The starting design was a helical minibinder of 65 residues, modelled with its second and third helices lying against a helical surface of the CRISPR-associated endonuclease Cas2 from Fusobacterium. All structures and binding outcomes here were computed, and none was measured experimentally.

Target sequence: MKYIISYDISNNIKRKEFSIFLISNNFIRIQKSIFLGEIKKEFLLEKTLIFNSFLNNKNDSLFICPLCCEDLYKSYFLGKTFDLDNFDSFKQFILF

Starting binder sequence: GRAELLREAQRIAAEIRSRDARRLARRAFRPVLERAERQGSEDAIEAAIRIRIRILAFFLRRERQ

A model of the two together, with the target as the first chain:
């Protein structure tokens, strides 16, 4: 299953550490604080408990949204690009 | 530095009693470690150890509740 993870983390050190944690788990950056990845739902649920350890519960937030292949295929990327080549590889299972 | 971070990680790990918690912490850390080893830089290794400390602290706090 594909997921978008978007975060708003105020602490600079925790924010950097969280981005490294996502990259290490094969998520790719598509905006400063938005990542795209593919992971089994069961493994994502396990990791969400750990994700919470990077947040200050007063000021920080984490948004996790499942994304089906059809919606990903229909999506656009405008302006500054991050991992565009990896983003296109995520679209590969959609027939053109 | 690295030595201080490693000692902190060891102190927290020694306080975790649950075998399941230790196993889950290792599982969560493994991909972070593998990436740091591929990069090889001192900064990458130190960042990985900081993330390990955060993972270990989470499981220790959860165990004490």
């Amino acid at each position: 299953m594909k997921y978008i993870i978007s975060y708003d983390i105020s602490n600079n050190i925790k924010r950097k550490e969280f981005s490294i944690f996502l990259i290490s788990n094969n998520f790719i950056r598509i905006q400063k604080s938005i990542f795209l990845g593919e992971i089994k739902k069961e493994f994502l649920l396990e990791k969400t408990l750990i994700f919470n350890s990077f947040l200050n519960n007063k000021n920080d937030s984490l948004f996790i949204c499942p994304l089906c292949c059809e919606d990903l295929y229909k999506s656009y990327f405008l302006g500054k690009t991050f991992d565009l080549d990896n983003f296109d590889s995520f679209k590969q299972f959609i027939l053109f | 530095g690295r030595a201080e971070l490693l000692r902190e990680a060891q102190r927290i790990a020694a306080e975790i009693r649950s075998r399941d918690a230790r196993r889950l912490a290792r599982r969560a850390f493994r991909p972070v470690l593998e990436r740091a080893e591929r990069q090889g830089s001192e900064d990458a290794i130190e960042a990985a150890i900081r993330i390990r400390i955060r993972i270990l602290a989470f499981f220790l706090r959860r165990e004490r509740q």

On binder helix 2, R27 formed a salt bridge with target E46, while P31, V32 and R35 covered the patch around target F21, I23 and S24. On helix 3, R50 leaned on target E17, I51 sat among target E17, I20 and F54, and R54 paired with target E17. Further along, binder F58 and F59 lay over the hydrophobic patch of target L49 and I50.

The first mutant, R to M at binder position 54, was set against the starting design, and its predicted binding was inferior. Besides its salt bridge to target E17, the arginine had rested against target K14, S53 and F54. Methionine removed the positive charge near K14, but the binder could no longer be placed reliably. The salt bridge was probably worth more than the repulsion cost.

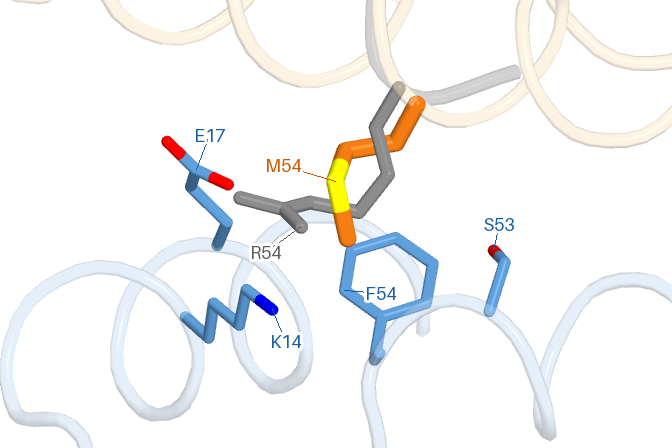
R to M at position 54 beside target K14, E17, S53 and F54, with the old side chain in gray, the new one in orange and target residues in blue. Each close-up shows one of several predicted models, with close polar atoms joined by dashes; the text follows the consensus of the predictions, so the two can differ.

With E to R at position 8, the interaction was predicted to be essentially unaffected. Neither side chain made lasting contact with the target from this site on helix 1, which may be why even a charge reversal mattered little. E8 was retained.

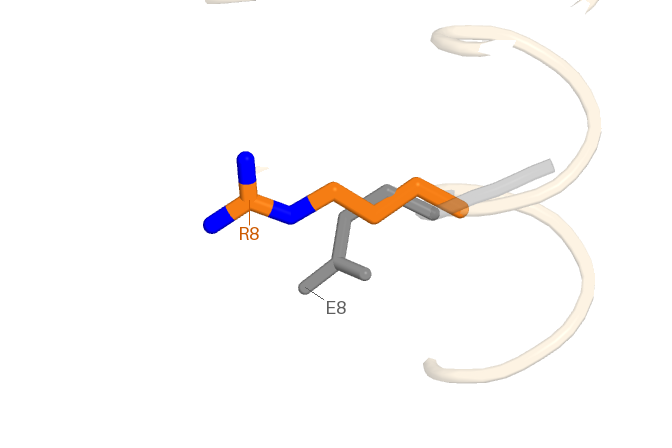
E to R at position 8, with no target residue near enough to draw.

The next mutant combined P to L at position 31, A to L at position 47 and I to R at position 51. Predicted affinity fell sharply. Binder P31 had rested on target S24, A47 had grazed target I20, and I51 had fitted against target E17, I20 and F54. The mutant had no dependable binding mode. Forcing a charge against I20 and F54 was a plausible cause, though the three mutations were not separated.

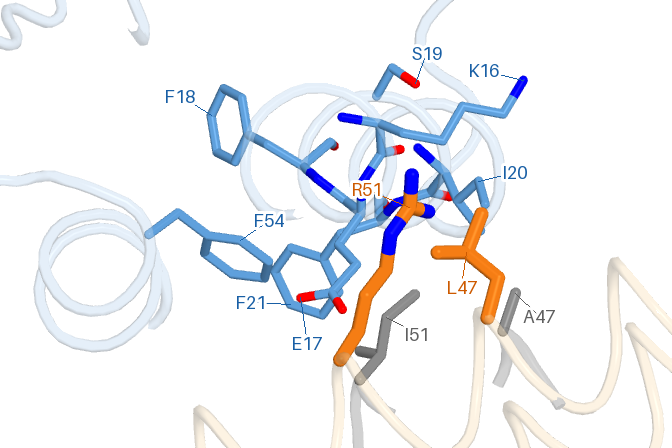
I to R at position 51 and A to L at position 47, overlaid on the earlier pose near target E17, I20, F21 and F54.

After R to E at position 27, P to N at position 31 and R to Y at position 50, the modelled interface was far less stable. The original residues had contacted target E46, S24 and E17, respectively, and no clear pose emerged without them. Glutamate at 27 would turn a salt bridge into a repulsion, but the other two mutations could also have contributed.

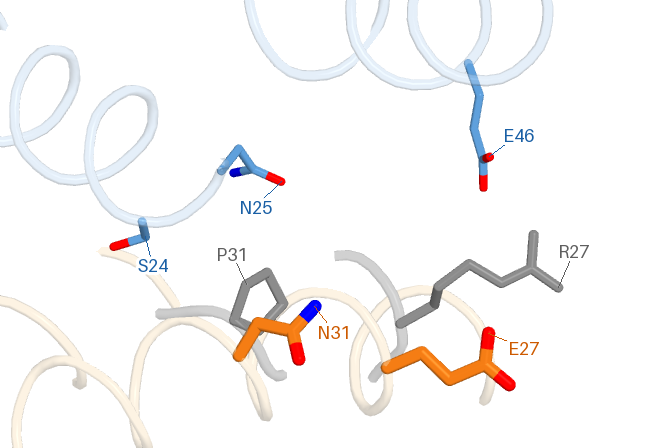
P to N at position 31 and R to E at position 27, overlaid on the earlier pose near target S24, N25 and E46.

In the mutant with L to M at position 6, the predicted interaction was strengthened. Neither residue at this helix 1 position steadily touched the target, so the contacts did not explain the gain. This became the best design so far, and M6 was carried forward.

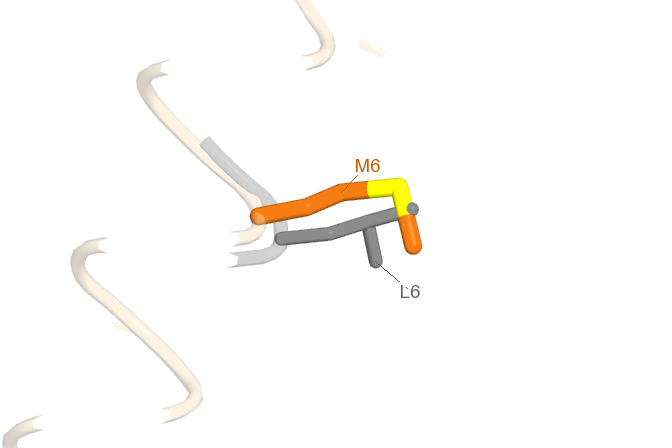
L to M at position 6, with no target residue within drawing range.

Set against that design, L to V at position 24 gave superior computed binding and was kept. The leucine on helix 2 had only brushed target E46, whereas valine packed against both E46 and I50. Binder A28 also settled onto target F21 and I50, while P31 lost target S24 and F58 lost target L49 and I50. The shorter side chain may have let this part of helix 2 sit closer.

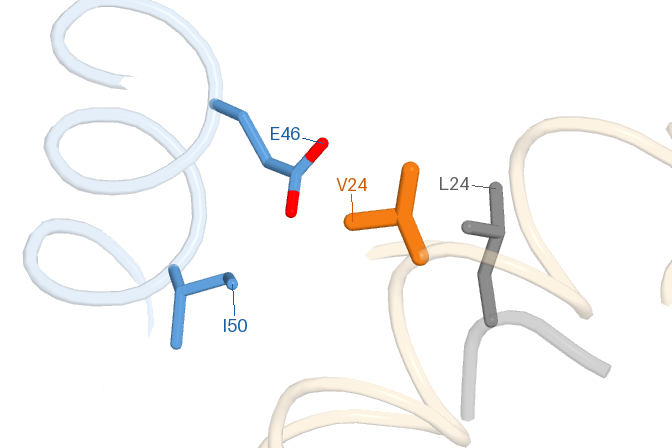
L to V at position 24 beside target E46 and I50.

With V to K at position 24, R to V at position 54 and I to V at position 55, binding was predicted to be strongly disfavoured. K24 lost target I50 and scarcely reached E46. V54 still met target S53 and F54 but could not form the salt bridge to E17. Binder I55 had packed against target F21, I50 and F54, whereas V55 only skimmed the first two. Binder P31, R50 and F58 regained contacts, but A28 and I51 lost some. Thinner hydrophobic packing and the missing charge pair probably both hurt.

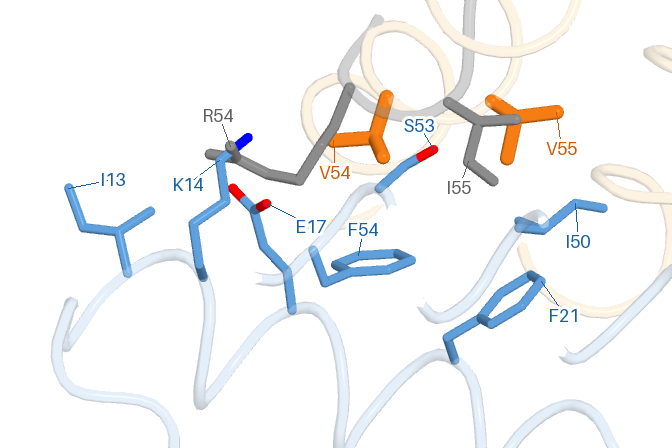
R to V at position 54 and I to V at position 55, with target residues including E17, F21, I50, S53 and F54.

Next came V to L at position 24, A to S at position 57 and F to L at position 59. Relative to the best design so far, predicted affinity was raised, and all three were carried forward. The restored L24 reached target L49 as well as E46 and I50. Position 59 shifted from target I50 to L49, and position 57 stayed out of steady contact. Binder F58 and R62 also gained target L49, although I55 lost target F54. Closer packing around L49 may have explained the improvement, but no single mutation could be credited. Leucine at 24 made fuller contact than it had at the start, suggesting that its fit depended on the surrounding residues.

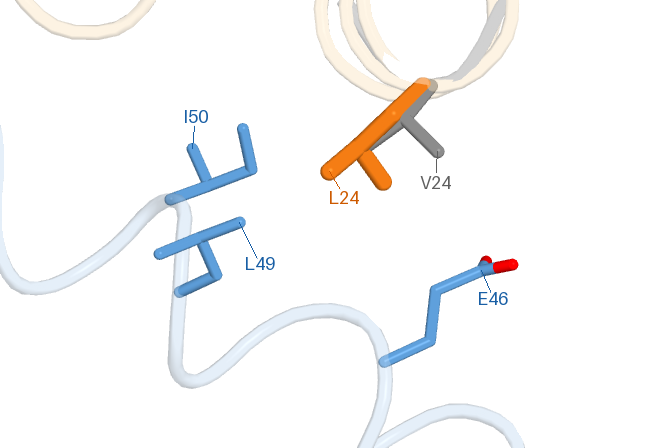
V to L at position 24 beside target E46, L49 and I50.

After R to F at position 35, the modelled interface was about as stable as before. Phenylalanine lay against target I23 and S24, as arginine had, so the aromatic ring seemed to find nothing extra to grip. R35 stayed.

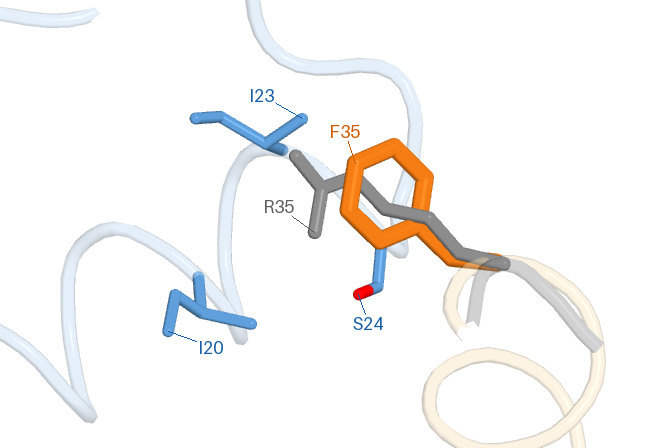
R to F at position 35 beside target I20, I23 and S24.

In the mutant carrying R to L at position 27, I to H at position 51 and L to M at position 59, the predicted interaction was greatly weakened. No trustworthy pose remained. Leucine could not reproduce the salt bridge to target E46, and histidine would put a polar ring where isoleucine had met target I20 and F54. Either seemed a likelier cause than the conservative swap beside target L49.

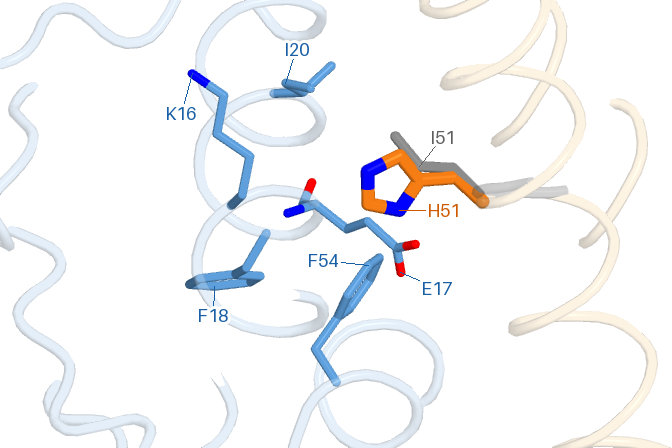
I to H at position 51, overlaid on the earlier pose near target E17, I20 and F54.

When L to R at position 24 was compared with the best design so far, predicted binding was indistinguishable. Arginine held on to target L49, perhaps through its aliphatic stem, but gave up E46 and I50. The contacts did not show why that loss was tolerated. L24 was retained.

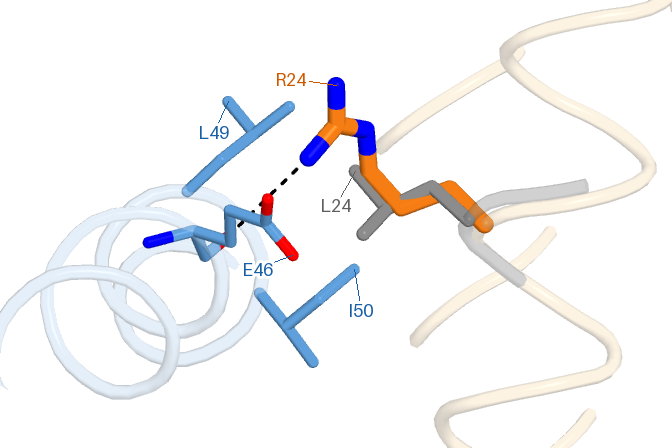
L to R at position 24 beside target E46, L49 and I50.

With F to H at position 58, the computed interaction was largely unaffected. Histidine kept the contacts with target N52 and S53 and lost L49, while binder I55 regained target F54. Those two polar neighbours may suit either ring. The mutation was not adopted.

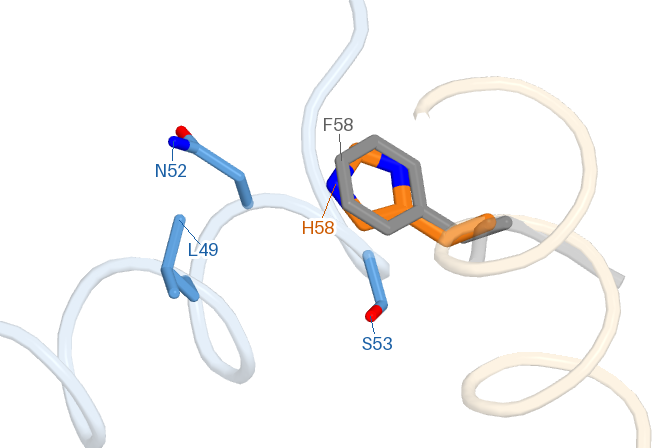
F to H at position 58 beside target L49, N52 and S53.

Another mutant joined L to Y at position 24, F to D at position 58 and L to Q at position 59. Expected affinity was much lower. All three original residues had touched target L49, and none of the replacements did. Y24 packed against target E46 and I50, D58 kept only target S53, and Q59 had no stable partner. Binder Y24 and R54 gained hydrogen bonds to the backbone of target E46 and S53, respectively, but A28 lost target F21 and I51 lost target F54. The new bonds apparently could not make up for the lost hydrophobic packing.

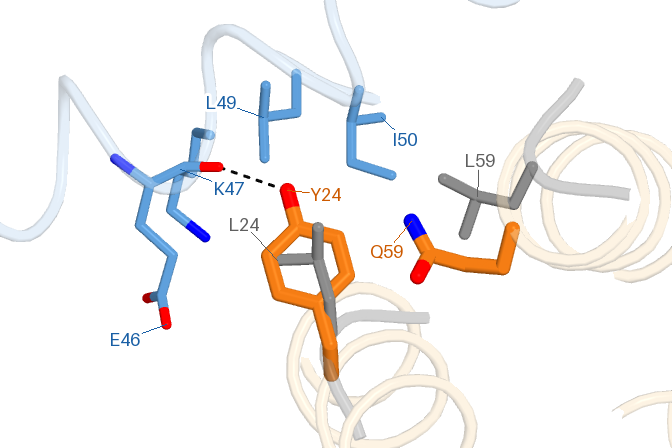
L to Y at position 24 and L to Q at position 59 beside target E46, K47, L49 and I50.

After L to M at position 59 alone, the interface was predicted to be about as stable as before, and L59 stayed. Both side chains rested on target L49, as suited two hydrophobic residues of similar size. This pointed to positions 27 and 51 as the likelier source of the loss in the earlier triple mutant containing M59.

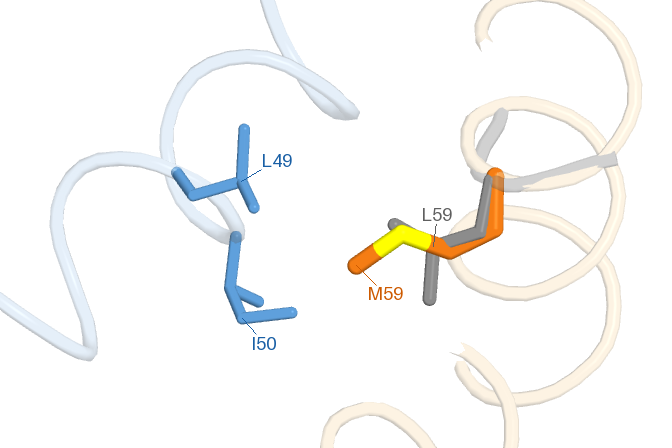
L to M at position 59 beside target L49 and I50.

In the mutant with P to Y at position 31, the computed interaction was severely weakened. Proline had sat against target S24, and with tyrosine the binder's placement became uncertain. The large ring may not have fitted, or proline may have shaped helix 2 in a way the interface needed. Both earlier mutants that replaced P31 had also fared badly.

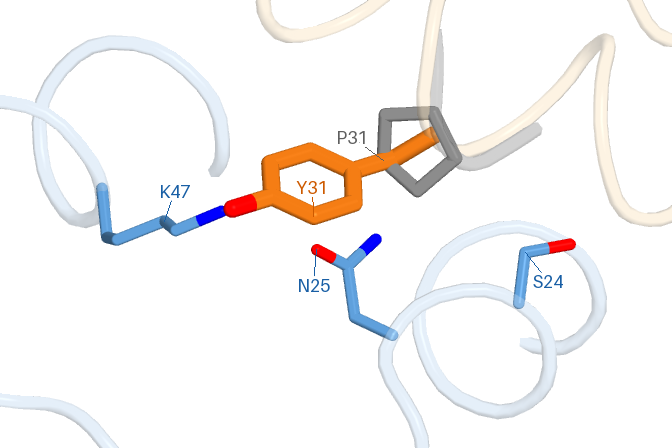
P to Y at position 31 beside target S24, N25 and K47.

Set against the best design so far, V to Y at position 32 showed far inferior predicted binding. Valine had nestled against target F21 and S24, whereas tyrosine yielded no convincing complex. The space between the helices was probably too tight for it.

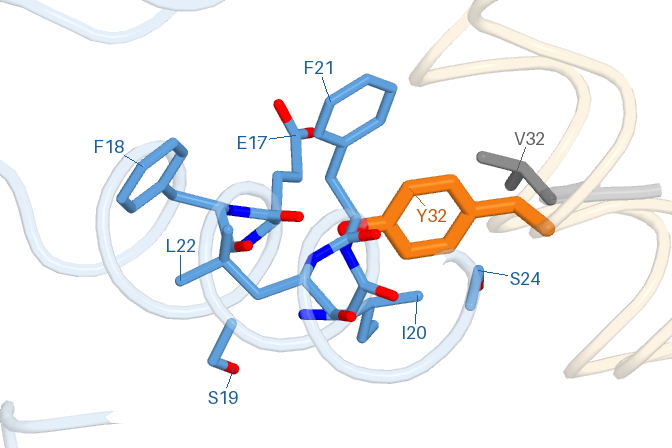
V to Y at position 32, overlaid on the earlier pose near target I20, F21 and S24.

With R to E at position 35, the interaction was expected to be little changed. Glutamate kept target S24 and lost I23. Since positive, aromatic and negative side chains all performed alike, this position seemed to contribute little specificity. R35 again stayed.

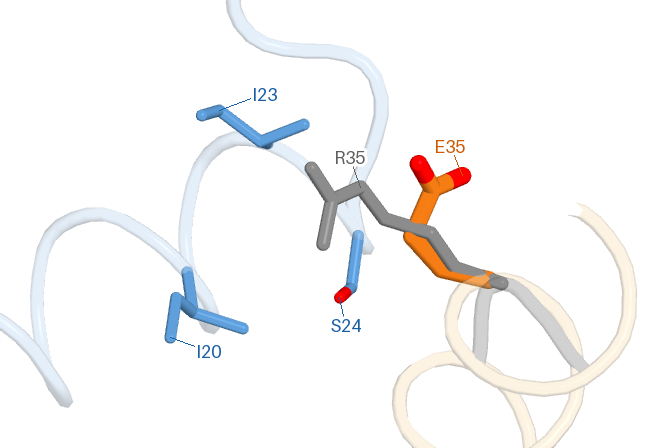
R to E at position 35 beside target I20, I23 and S24.

Then came R to E at position 54, which lowered predicted affinity steeply. Arginine had packed against target K14, E17, S53 and F54, and glutamate left no reliable pose. Although it might have attracted K14, it would also repel E17, the former salt bridge partner. Together with the methionine and valine mutants, this suggested that pairing with target E17 was important.

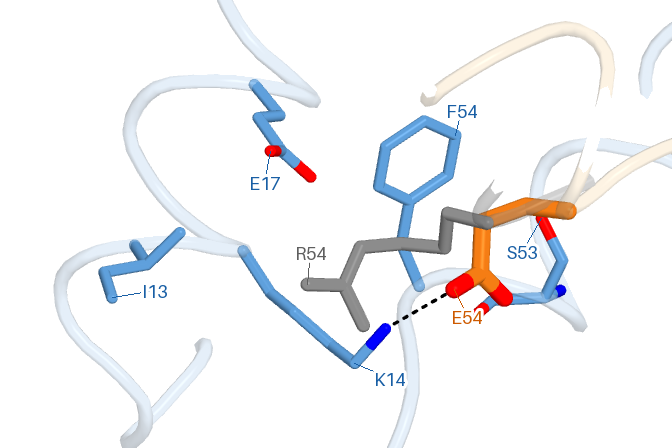
R to E at position 54 beside target I13, K14, E17, S53 and F54.

After R to K at position 50, F to I at position 58 and R to Q at position 62, the modelled interface was much less stable. Binder R50 had only grazed target E17, F58 had spanned target L49, N52 and S53, and R62 had leaned on L49. The mutant could not be positioned with confidence. Losing the ring at 58 was one possible cause, but no mutation was isolated.

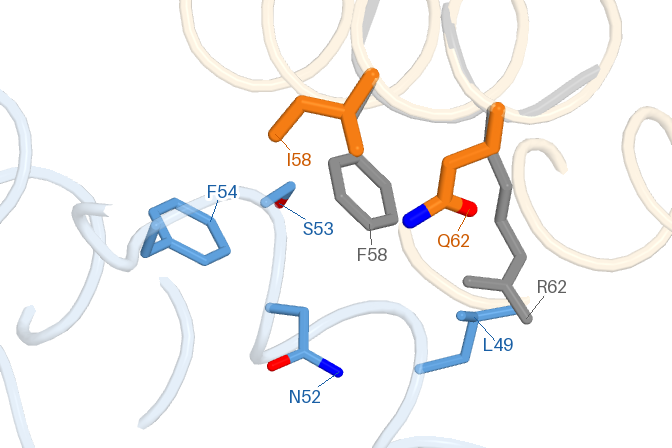
F to I at position 58 and R to Q at position 62, overlaid on the earlier pose near target L49, N52, S53 and F54.

The best design overall was the eighth mutant, which differed from the start by L to M at position 6, A to S at position 57 and F to L at position 59. Its predicted binding was far better than that of the starting design, and its interface was modelled with confidence.

Final binder sequence: GRAELMREAQRIAAEIRSRDARRLARRAFRPVLERAERQGSEDAIEAAIRIRIRILSFLLRRERQ

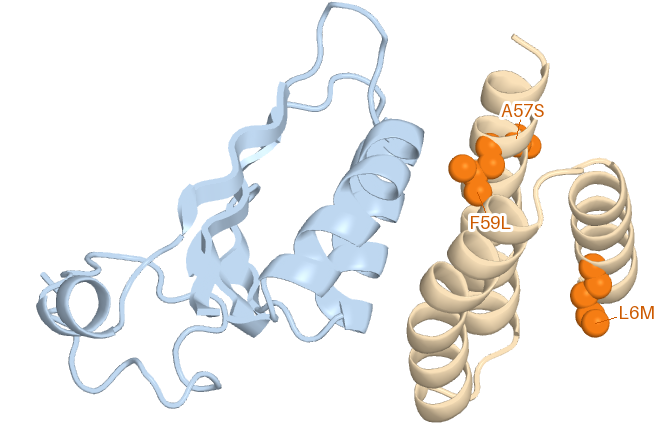
The final complex, with the target in pale blue, the binder in pale orange and side chains that differ from the start as orange spheres.

Overall, the predictions favoured a binder that covered target I20, F21, L49, I50 and F54 with well-fitted hydrophobic side chains and offered arginines to the flanking glutamates. Binder R54, facing target E17, had the clearest support, while R27, facing target E46, was changed only in combination. Helix 2 did best with compact P31 and V32 near target F21 and S24, with A28 packed alongside. On helix 3, aliphatic I51 and I55 appeared preferable, again judging from combined mutations. Target L49 was best surrounded by binder L24, a ring at 58, leucine or methionine at 59, and R62. Positions 8 and 35 were permissive, and 24 also accepted valine or arginine. The predictions argued against bulky aromatics at 31 or 32, removing or reversing the charge at 54, polar residues at 51, and stripping several contacts from target L49 at once.